The starting design is a 63-residue minibinder of three helices, set against shikimate kinase from Actinopolymorpha. The target sequence may represent just one domain of that enzyme.

Target sequence: MVEPRRPEYVLIGPVCAGKTTLGARLAERLGVEHVQLDSIANDYYRIAPGWDADTYNALMADSFVAAYRHFEPALAFAVESVVRDHHDCIFDLGAGHTSFLDRRLHERVVSALSPFSNVVLLLPSADTMTSVRTLWERCRQRGHTWIHDGVDFIEHWVTDDQNRRLADRVLFTEDRDPDALVEEILLGESTS

Starting design: MSEQEEFRRLYEEQVREYGLPEEPVEFMLVISEILKRGFDPKRMAPVVEELYDEWQRELRRRQ

Modelled complex:
Amino acid sequence: MVEPRRPEYVLIGPVCAGKTTLGARLAERLGVEHVQLDSIANDYYRIAPGWDADTYNALMADSFVAAYRHFEPALAFAVESVVRDHHDCIFDLGAGHTSFLDRRLHERVVSALSPFSNVVLLLPSADTMTSVRTLWERCRQRGHTWIHDGVDFIEHWVTDDQNRRLADRVLFTEDRDPDALVEEILLGESTS
Amino acid sequence: MSEQEEFRRLYEEQVREYGLPEEPVEFMLVISEILKRGFDPKRMAPVVEELYDEWQRELRRRQ
């Protein structure tokens, strides 16, 4: 059965890729709502199957990766919910909403985003190692390192094929003005 | 200063120095790092919930 196509733009990519800035500019240009899932998703997480706040808090005190894995089903549920509940908007999804340590959960997001024809992956550069280094530096400027319990999350988000599998196109953002990026998206060009 | 007030102070210091977390996984990382300083996660759960709600409201305000 062919599902109805969705024309809305969906912005995806690693932390610090610039999704929120670009999403706000694109929404302003198109005159639509900017649905930043990160700012509204708590209501979805609280009702997600398998979510247990006490377990999550205990894991956060012990192992960030274990807490992250506990959170991932709620992250997938939030994607499924937000695209069901919102229309005529720009969707802005967080890094954990589209790239999973548990790849089975990624299949849920593949299904949820499959009707969309404008899923745009933001990365700094077409060169993978440049993107990893750029995002590492941006995150360090925010006071974070992203290697925990043997998992390099920046490398995972950039080099794992999950975001590429979801994306209809890739937008490379390094040294580019957000308004120029909006023009590129609206003209339909891709610099993948 | 109560244990909960100290937890909040550490979170607020992090935000003052480095800015508001931009995604849930970043918020989660900040909270995890504070908890690992020896706070009891069960006792801090109400403060973590308050901070999460405040964080989400601030994200909406910045739009």
């Amino acid at each position: 059965m062919v599902e109805p196509r969705r024309p809305e733009y969906v912005l995806i990519g690693p932390v610090c890729a610039g999704k929120t800035t670009l999403g706000a500019r694109l929404a302003e240009r198109l005159g639509v709502e900017h649905v930043q899932l990160d700012s509204i998703a708590n209501d979805y997480y609280r009702i997600a199957p398998g979510w247990d706040a006490d377990t999550y808090n205990a894991l956060m005190a012990d192992s960030f990766v274990a807490a992250y894995r506990h959170f991932e089903p709620a992250l997938a549920f939030a994607v499924e919910s937000v695209v069901r509940d919102h229309h005529d908007c720009i969707f802005d999804l967080g890094a954990g909403h589209t790239s999973f340590l548990d790849r089975r959960l990624h299949e849920r997001v593949v299904s949820a985003l499959s009707p969309f024809s404008n899923v745009v992956l933001l990365l700094p550069s077409a060169d993978t190692m440049t993107s990893v280094r750029t995002l590492w530096e941006r995150c360090r400027q925010r006071g974070h390192t992203w290697i925990h319990d043997g998992v390099d999350f920046i490398e995972h988000w950039v080099t794992d094929d999950q975001n590429r599998r979801l994306a209809d196109r890739v937008l490379f953002t390094e040294d580019r003005d957000p308004d120029a990026l909006v023009e590129e998206i609206l003209l339909g060009e891709s610099t993948s | 200063m109560s244990e909960q007030e100290e937890f909040r102070r550490l979170y607020e210091e992090q935000v003052r120095e480095y800015g508001l977390p931009e995604e849930p996984v970043e918020f989660m990382l900040v909270i995890s790092e504070i908890l690992k300083r020896g706070f009891d996660p069960k006792r801090m759960a109400p403060v973590v919930e308050e901070l999460y709600d405040e964080w989400q409201r601030e994200l909406r305000r910045r739009q």

The binder's second helix lies along a largely nonpolar surface that includes the target's M60, F64, Y68 and W146. Its first helix and the following loop reach the target's R142, while its third helix runs past the target's D38 to R46. All structures and binding effects described here come from computation, and none has been measured. Each design makes one replacement in the parent sequence, meaning the best sequence so far, and is compared with it.

What happens with Q56H, in the binder's third helix? Binding is predicted to weaken sharply. Glutamine hydrogen-bonds to the target's backbone at D38 and N42 and rests against S39 and N42, whereas histidine engages only S39, including its backbone. A few packing contacts elsewhere also disappear. The rigid ring probably cannot span the backbone groups that a flexible amide reaches.

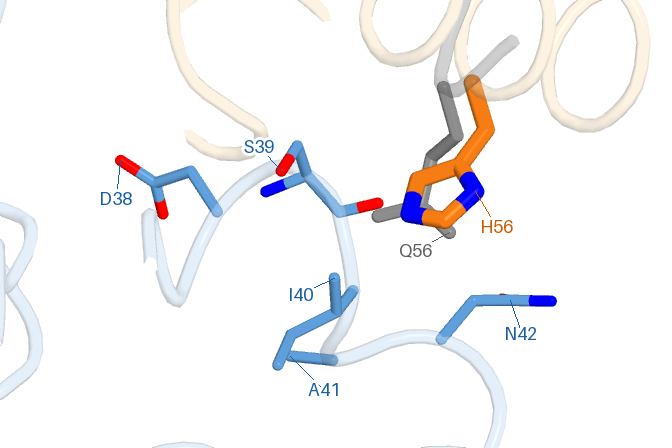
Q56H beside target residues D38 to N42, with the old side chain in gray, the new one in orange and the target's residues in blue. Each close-up shows one of several predicted models, with close polar atoms joined by dashes; some don't hold up in repeat predictions, and the text doesn't count them.

How does Y18S, in the first helix, affect the design? It is expected to hurt. Tyrosine lies against the target's R142 and G143, and serine hardly reaches either. The likely cost is the lost contact with this target loop.

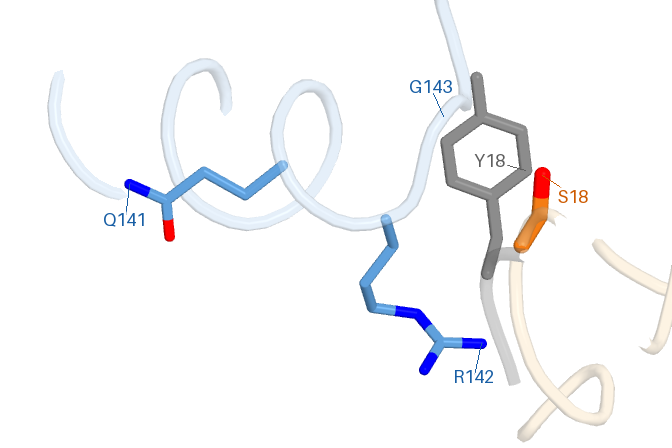
Y18S with the target's Q141, R142 and G143.

And Y52F, in the third helix? This design is predicted to bind much more tightly, and it becomes the parent sequence. Both rings sit against the target's N42 and Y45, and the only added contact is between the binder's Q63 and the target's Q36. That hardly explains so large a gain. One possibility is that tyrosine's hydroxyl gives up contact with water here without finding a partner, a cost phenylalanine avoids.

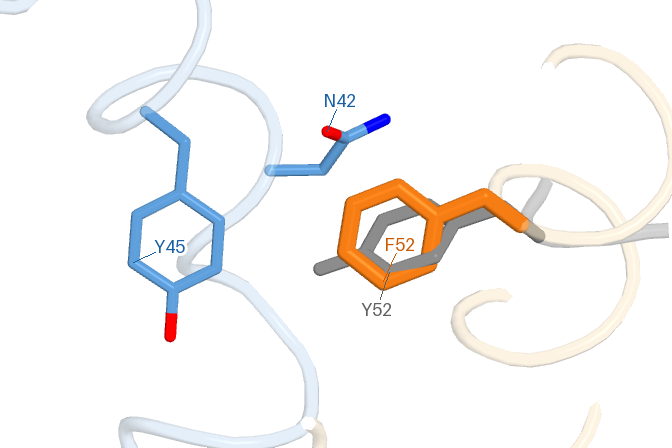
Y52F next to the target's N42 and Y45.

What does A45V do in the same helix? The ranking is essentially unchanged, so alanine stays. Alanine only grazes the target's N57, while valine packs against both A53 and N57. Other contacts are lost, including the salt bridge from the binder's E49 to the target's R46, so gains and losses may cancel.

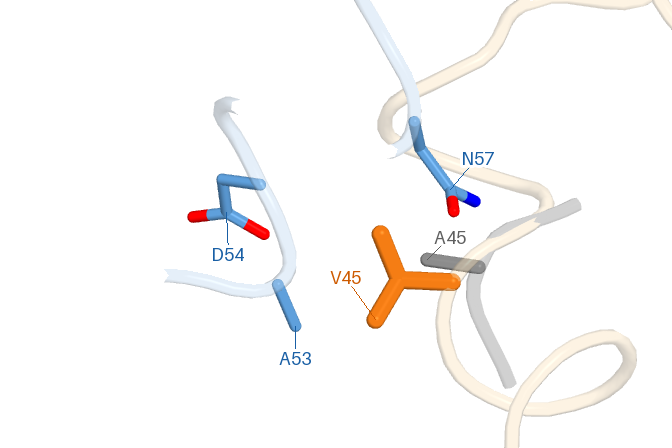
A45V near the target's A53, D54 and N57.

Does E22D, in the loop before the second helix, make a difference? Predicted affinity stays about level, and the parent sequence is kept. The shorter aspartate preserves the salt bridge with the target's R142 but no longer packs against it, which suggests that this packing adds little.

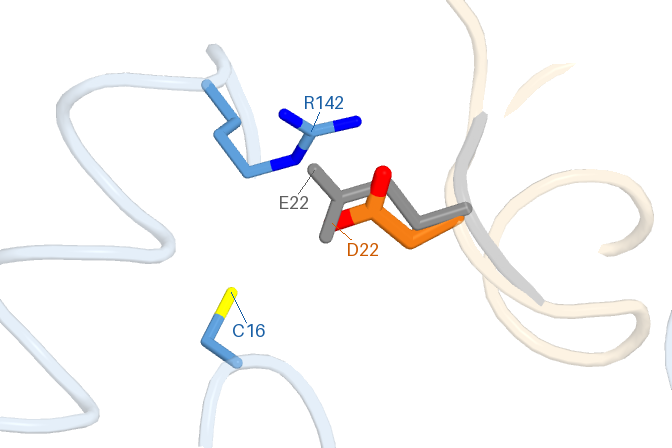
E22D with the target's C16 and R142.

What follows from L29A, in the second helix? It is expected to reduce affinity greatly. Leucine nestles among the target's F64, H144, W146 and H148, and alanine scarcely meets any of them. These rings appear to form a pocket that needs a substantial nonpolar side chain to fill it.

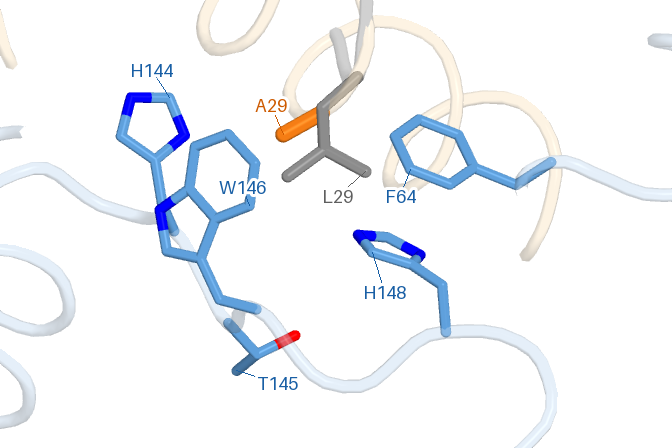
L29A among the target's F64, H144, T145, W146 and H148.

How does E26R, a turn earlier in that helix, fare? The design ranks far lower. Glutamate forms a salt bridge with the target's R142 and a hydrogen bond with H144. Arginine has neither, although it still packs against H144 and W146 and bonds to the backbone of T145. The binder's Y18 and L20 also lose their contacts with R142. A long, positive side chain near the target's arginine plausibly unsettles this whole patch.

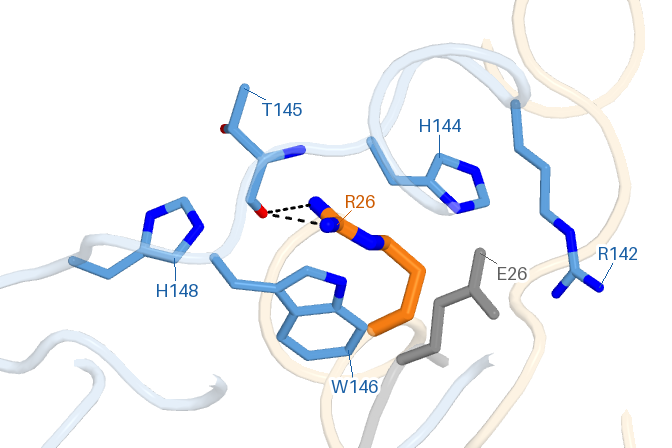
E26R facing the target's R142, H144, T145, W146 and H148.

What about S32D, farther along the second helix? It is expected neither to help nor to hurt, and serine remains. Aspartate gives up serine's hydrogen bond to the backbone of the target's M60, but still touches that residue, reaches F64 and hydrogen-bonds to H148. Meanwhile the binder's Q14 gains hydrogen bonds and its V25 and M28 lose some packing, apparently an even exchange.

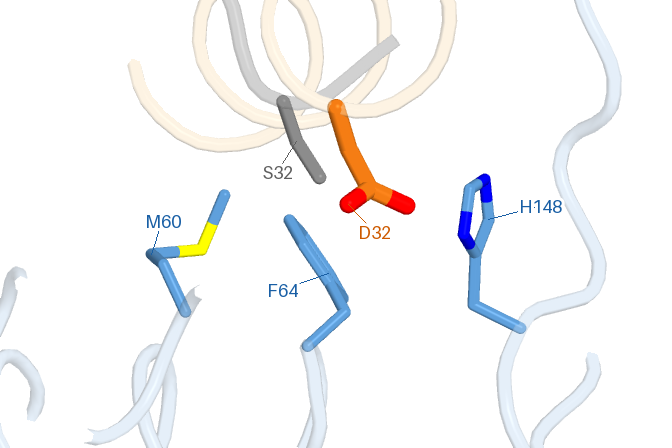
S32D with the target's M60, F64 and H148.

Where does E49L, in the third helix, leave the design? It is predicted to bind much more weakly. The salt bridge with the target's R46 gives way to a nonpolar contact with its A53, and the binder's Q56 switches some backbone partners. Leucine may suit this charged neighborhood poorly. However, the same bridge vanishes with A45V at no evident net cost, so its loss may be only part of the reason.

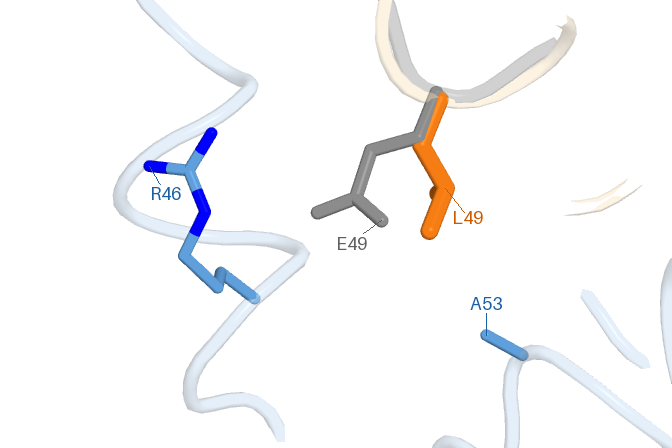
E49L near the target's R46 and A53.

What is the effect of P24S, at the start of the second helix? It is predicted to strengthen binding, and it joins Y52F in the parent sequence. Proline only packs against the target's D38, Y45 and F71. Serine keeps the aromatic contacts and adds hydrogen bonds to D38 and Y45, including one from its own backbone to D38. Proline has no backbone NH to donate, so serine probably satisfies polar groups that proline merely covers.

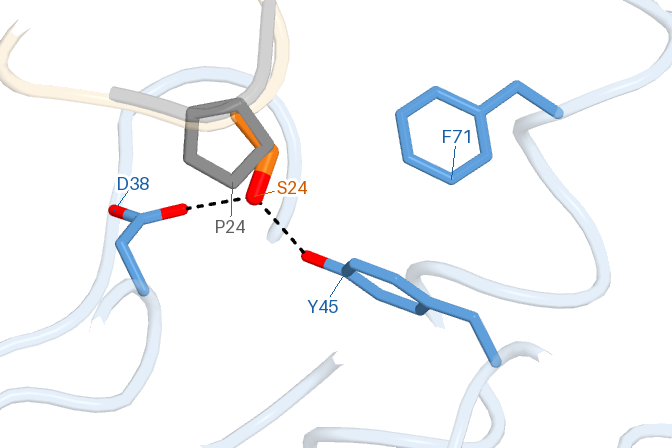
P24S with the target's D38, Y45 and F71.

How does S32D behave in this parent sequence? It ranks about level and is again left out. Aspartate touches the target's M60 and F64 and loses the bond to the M60 backbone, this time without bonding to H148. The binder's I31 and L35 lose packing while its E26 and P41 gain contacts. Serine's hydrogen bond seems dispensable in both settings.

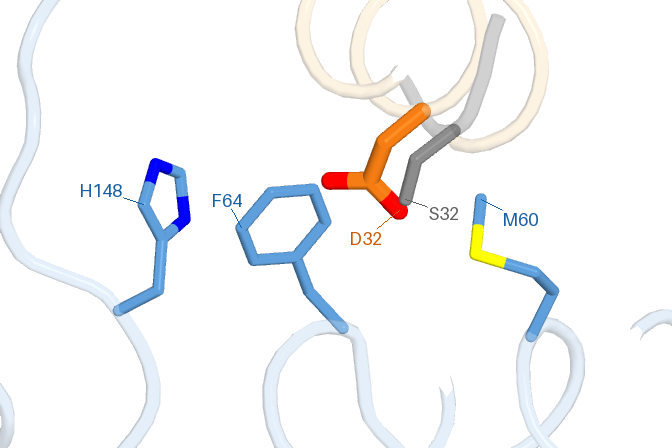
S32D beside the target's M60, F64 and H148.

What comes of L20A, in the loop after the first helix? Expected affinity hardly moves, so leucine is retained. Leucine only brushes the target's R142, and alanine hydrogen-bonds to it through the binder's backbone. Such a bond needs no particular side chain, which may explain the indifference.

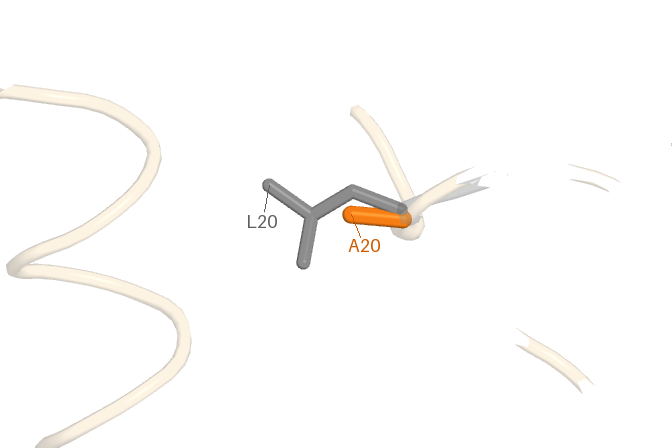
L20A, with no target residue close enough to be drawn.

How does E22Q, in that same loop, compare? It is predicted to bind about as tightly as the parent sequence, which stands. Glutamine still lies against the target's R142 but cannot form the salt bridge. Taken with E22D, this suggests that either the packing or the charge can be given up here.

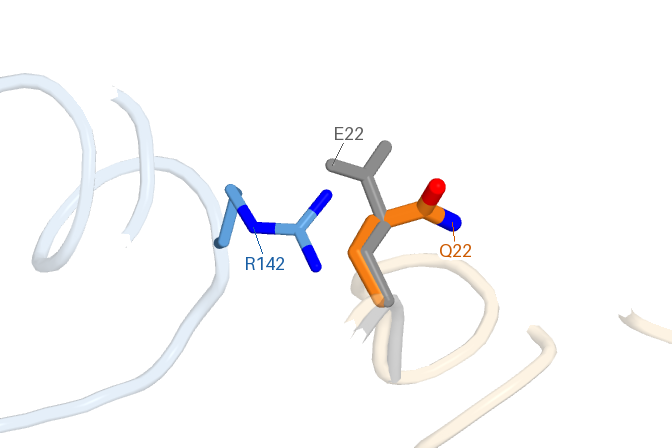
E22Q next to the target's R142.

What does F52R bring to the third helix? The ranking shows no real change, and phenylalanine stays. Arginine keeps the packing and backbone hydrogen bond with the target's N42 but loses contact with Y45. An aromatic ring therefore seems optional at this position.

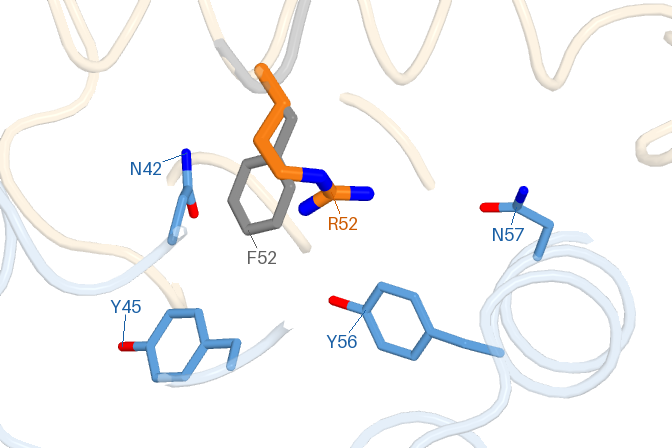
F52R with the target's N42, Y45, Y56 and N57.

And E26Q, in the second helix? Binding is predicted to be much the same, so glutamate is kept. Glutamine preserves the packing against the target's V15, H144 and W146 without the salt bridge to R142. The large penalty for E26R thus more likely reflects arginine's positive charge or bulk than the missing bridge.

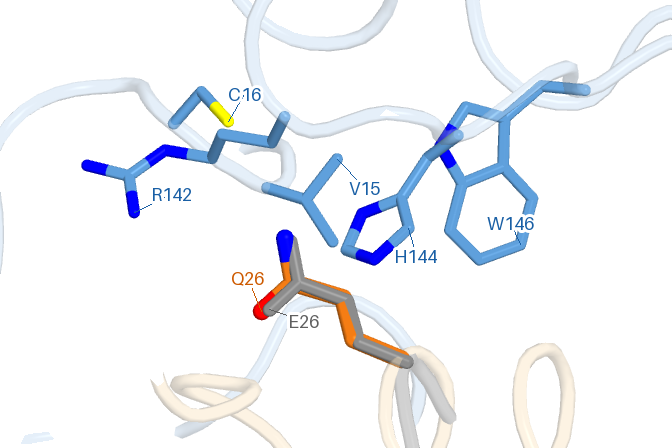
E26Q among the target's V15, C16, R142, H144 and W146.

What happens with F52I? This design ranks alongside the parent sequence and does not displace it. Isoleucine touches the target's N42 but loses the backbone bond to it and the contact with Y45, and the binder's Q56 also loses a bond to N42. Since phenylalanine, arginine and isoleucine fare alike, the earlier gain may owe more to removing tyrosine than to anything special about phenylalanine.

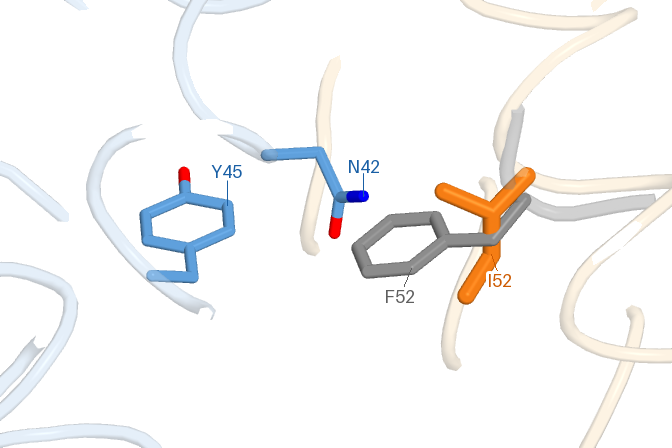
F52I beside the target's N42 and Y45.

How does the interface respond to M28Y, in the second helix? No appreciable change in affinity is expected, and methionine stays. Methionine reaches the target's Y56, M60, F64, A67, Y68 and F71, while tyrosine keeps Y56, M60 and F71. The contacts do not explain why the narrower reach costs so little, though a broad ring may cover this nonpolar patch adequately.

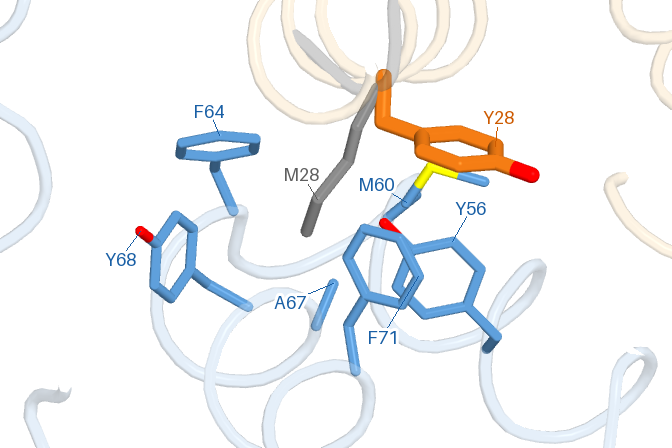
M28Y with the target's Y56, M60, F64, A67, Y68 and F71.

What does Y18D do in the first helix? It is predicted to leave binding about where it is, and tyrosine remains. Aspartate loses the target's G143 but stays against R142, which serine scarcely reaches. Maintaining contact with that arginine, perhaps aided here by opposite charge, seems to matter more than having a ring.

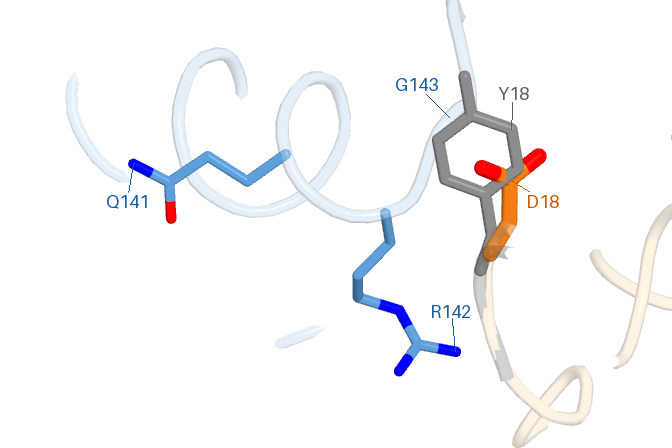
Y18D near the target's Q141, R142 and G143.

The best design overall carries Y52F and P24S. It ranks far higher than the starting design, and its interface is predicted with confidence.

Final design: MSEQEEFRRLYEEQVREYGLPEESVEFMLVISEILKRGFDPKRMAPVVEELFDEWQRELRRRQ

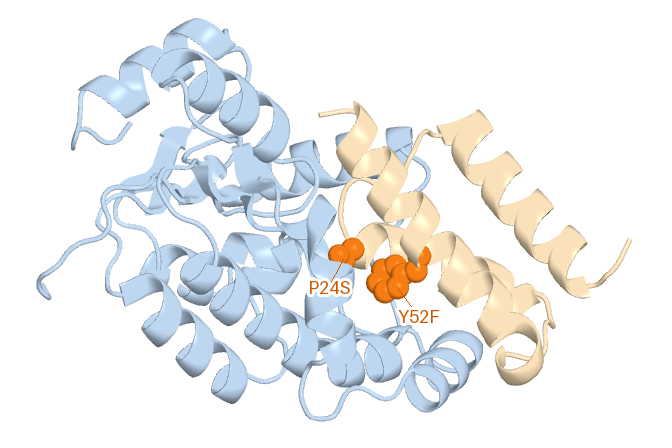
The whole final complex, with the target in pale blue, the binder in pale orange and the side chains that differ from the start as orange spheres.

The predictions favor a binder whose second helix covers the target's nonpolar surface, with leucine at binder position 29 filling the aromatic pocket and a large side chain, methionine or tyrosine, at 28. They favor serine over proline at 24, where it bonds to the target's D38 and Y45. In the third helix they favor glutamine at 56 along the target's backbone, glutamate at 49 facing its R46, and phenylalanine at 52, with arginine or isoleucine about as good.

Near the target's R142, the predictions favor glutamate or glutamine at binder position 26 and a side chain at 18 that stays in contact, such as tyrosine or aspartate. Binder positions 20, 22, 32 and 45 tolerate the replacements tried. The choices to avoid, as modelled, are alanine at 29, arginine at 26, histidine at 56, leucine at 49, tyrosine at 52 and serine at 18.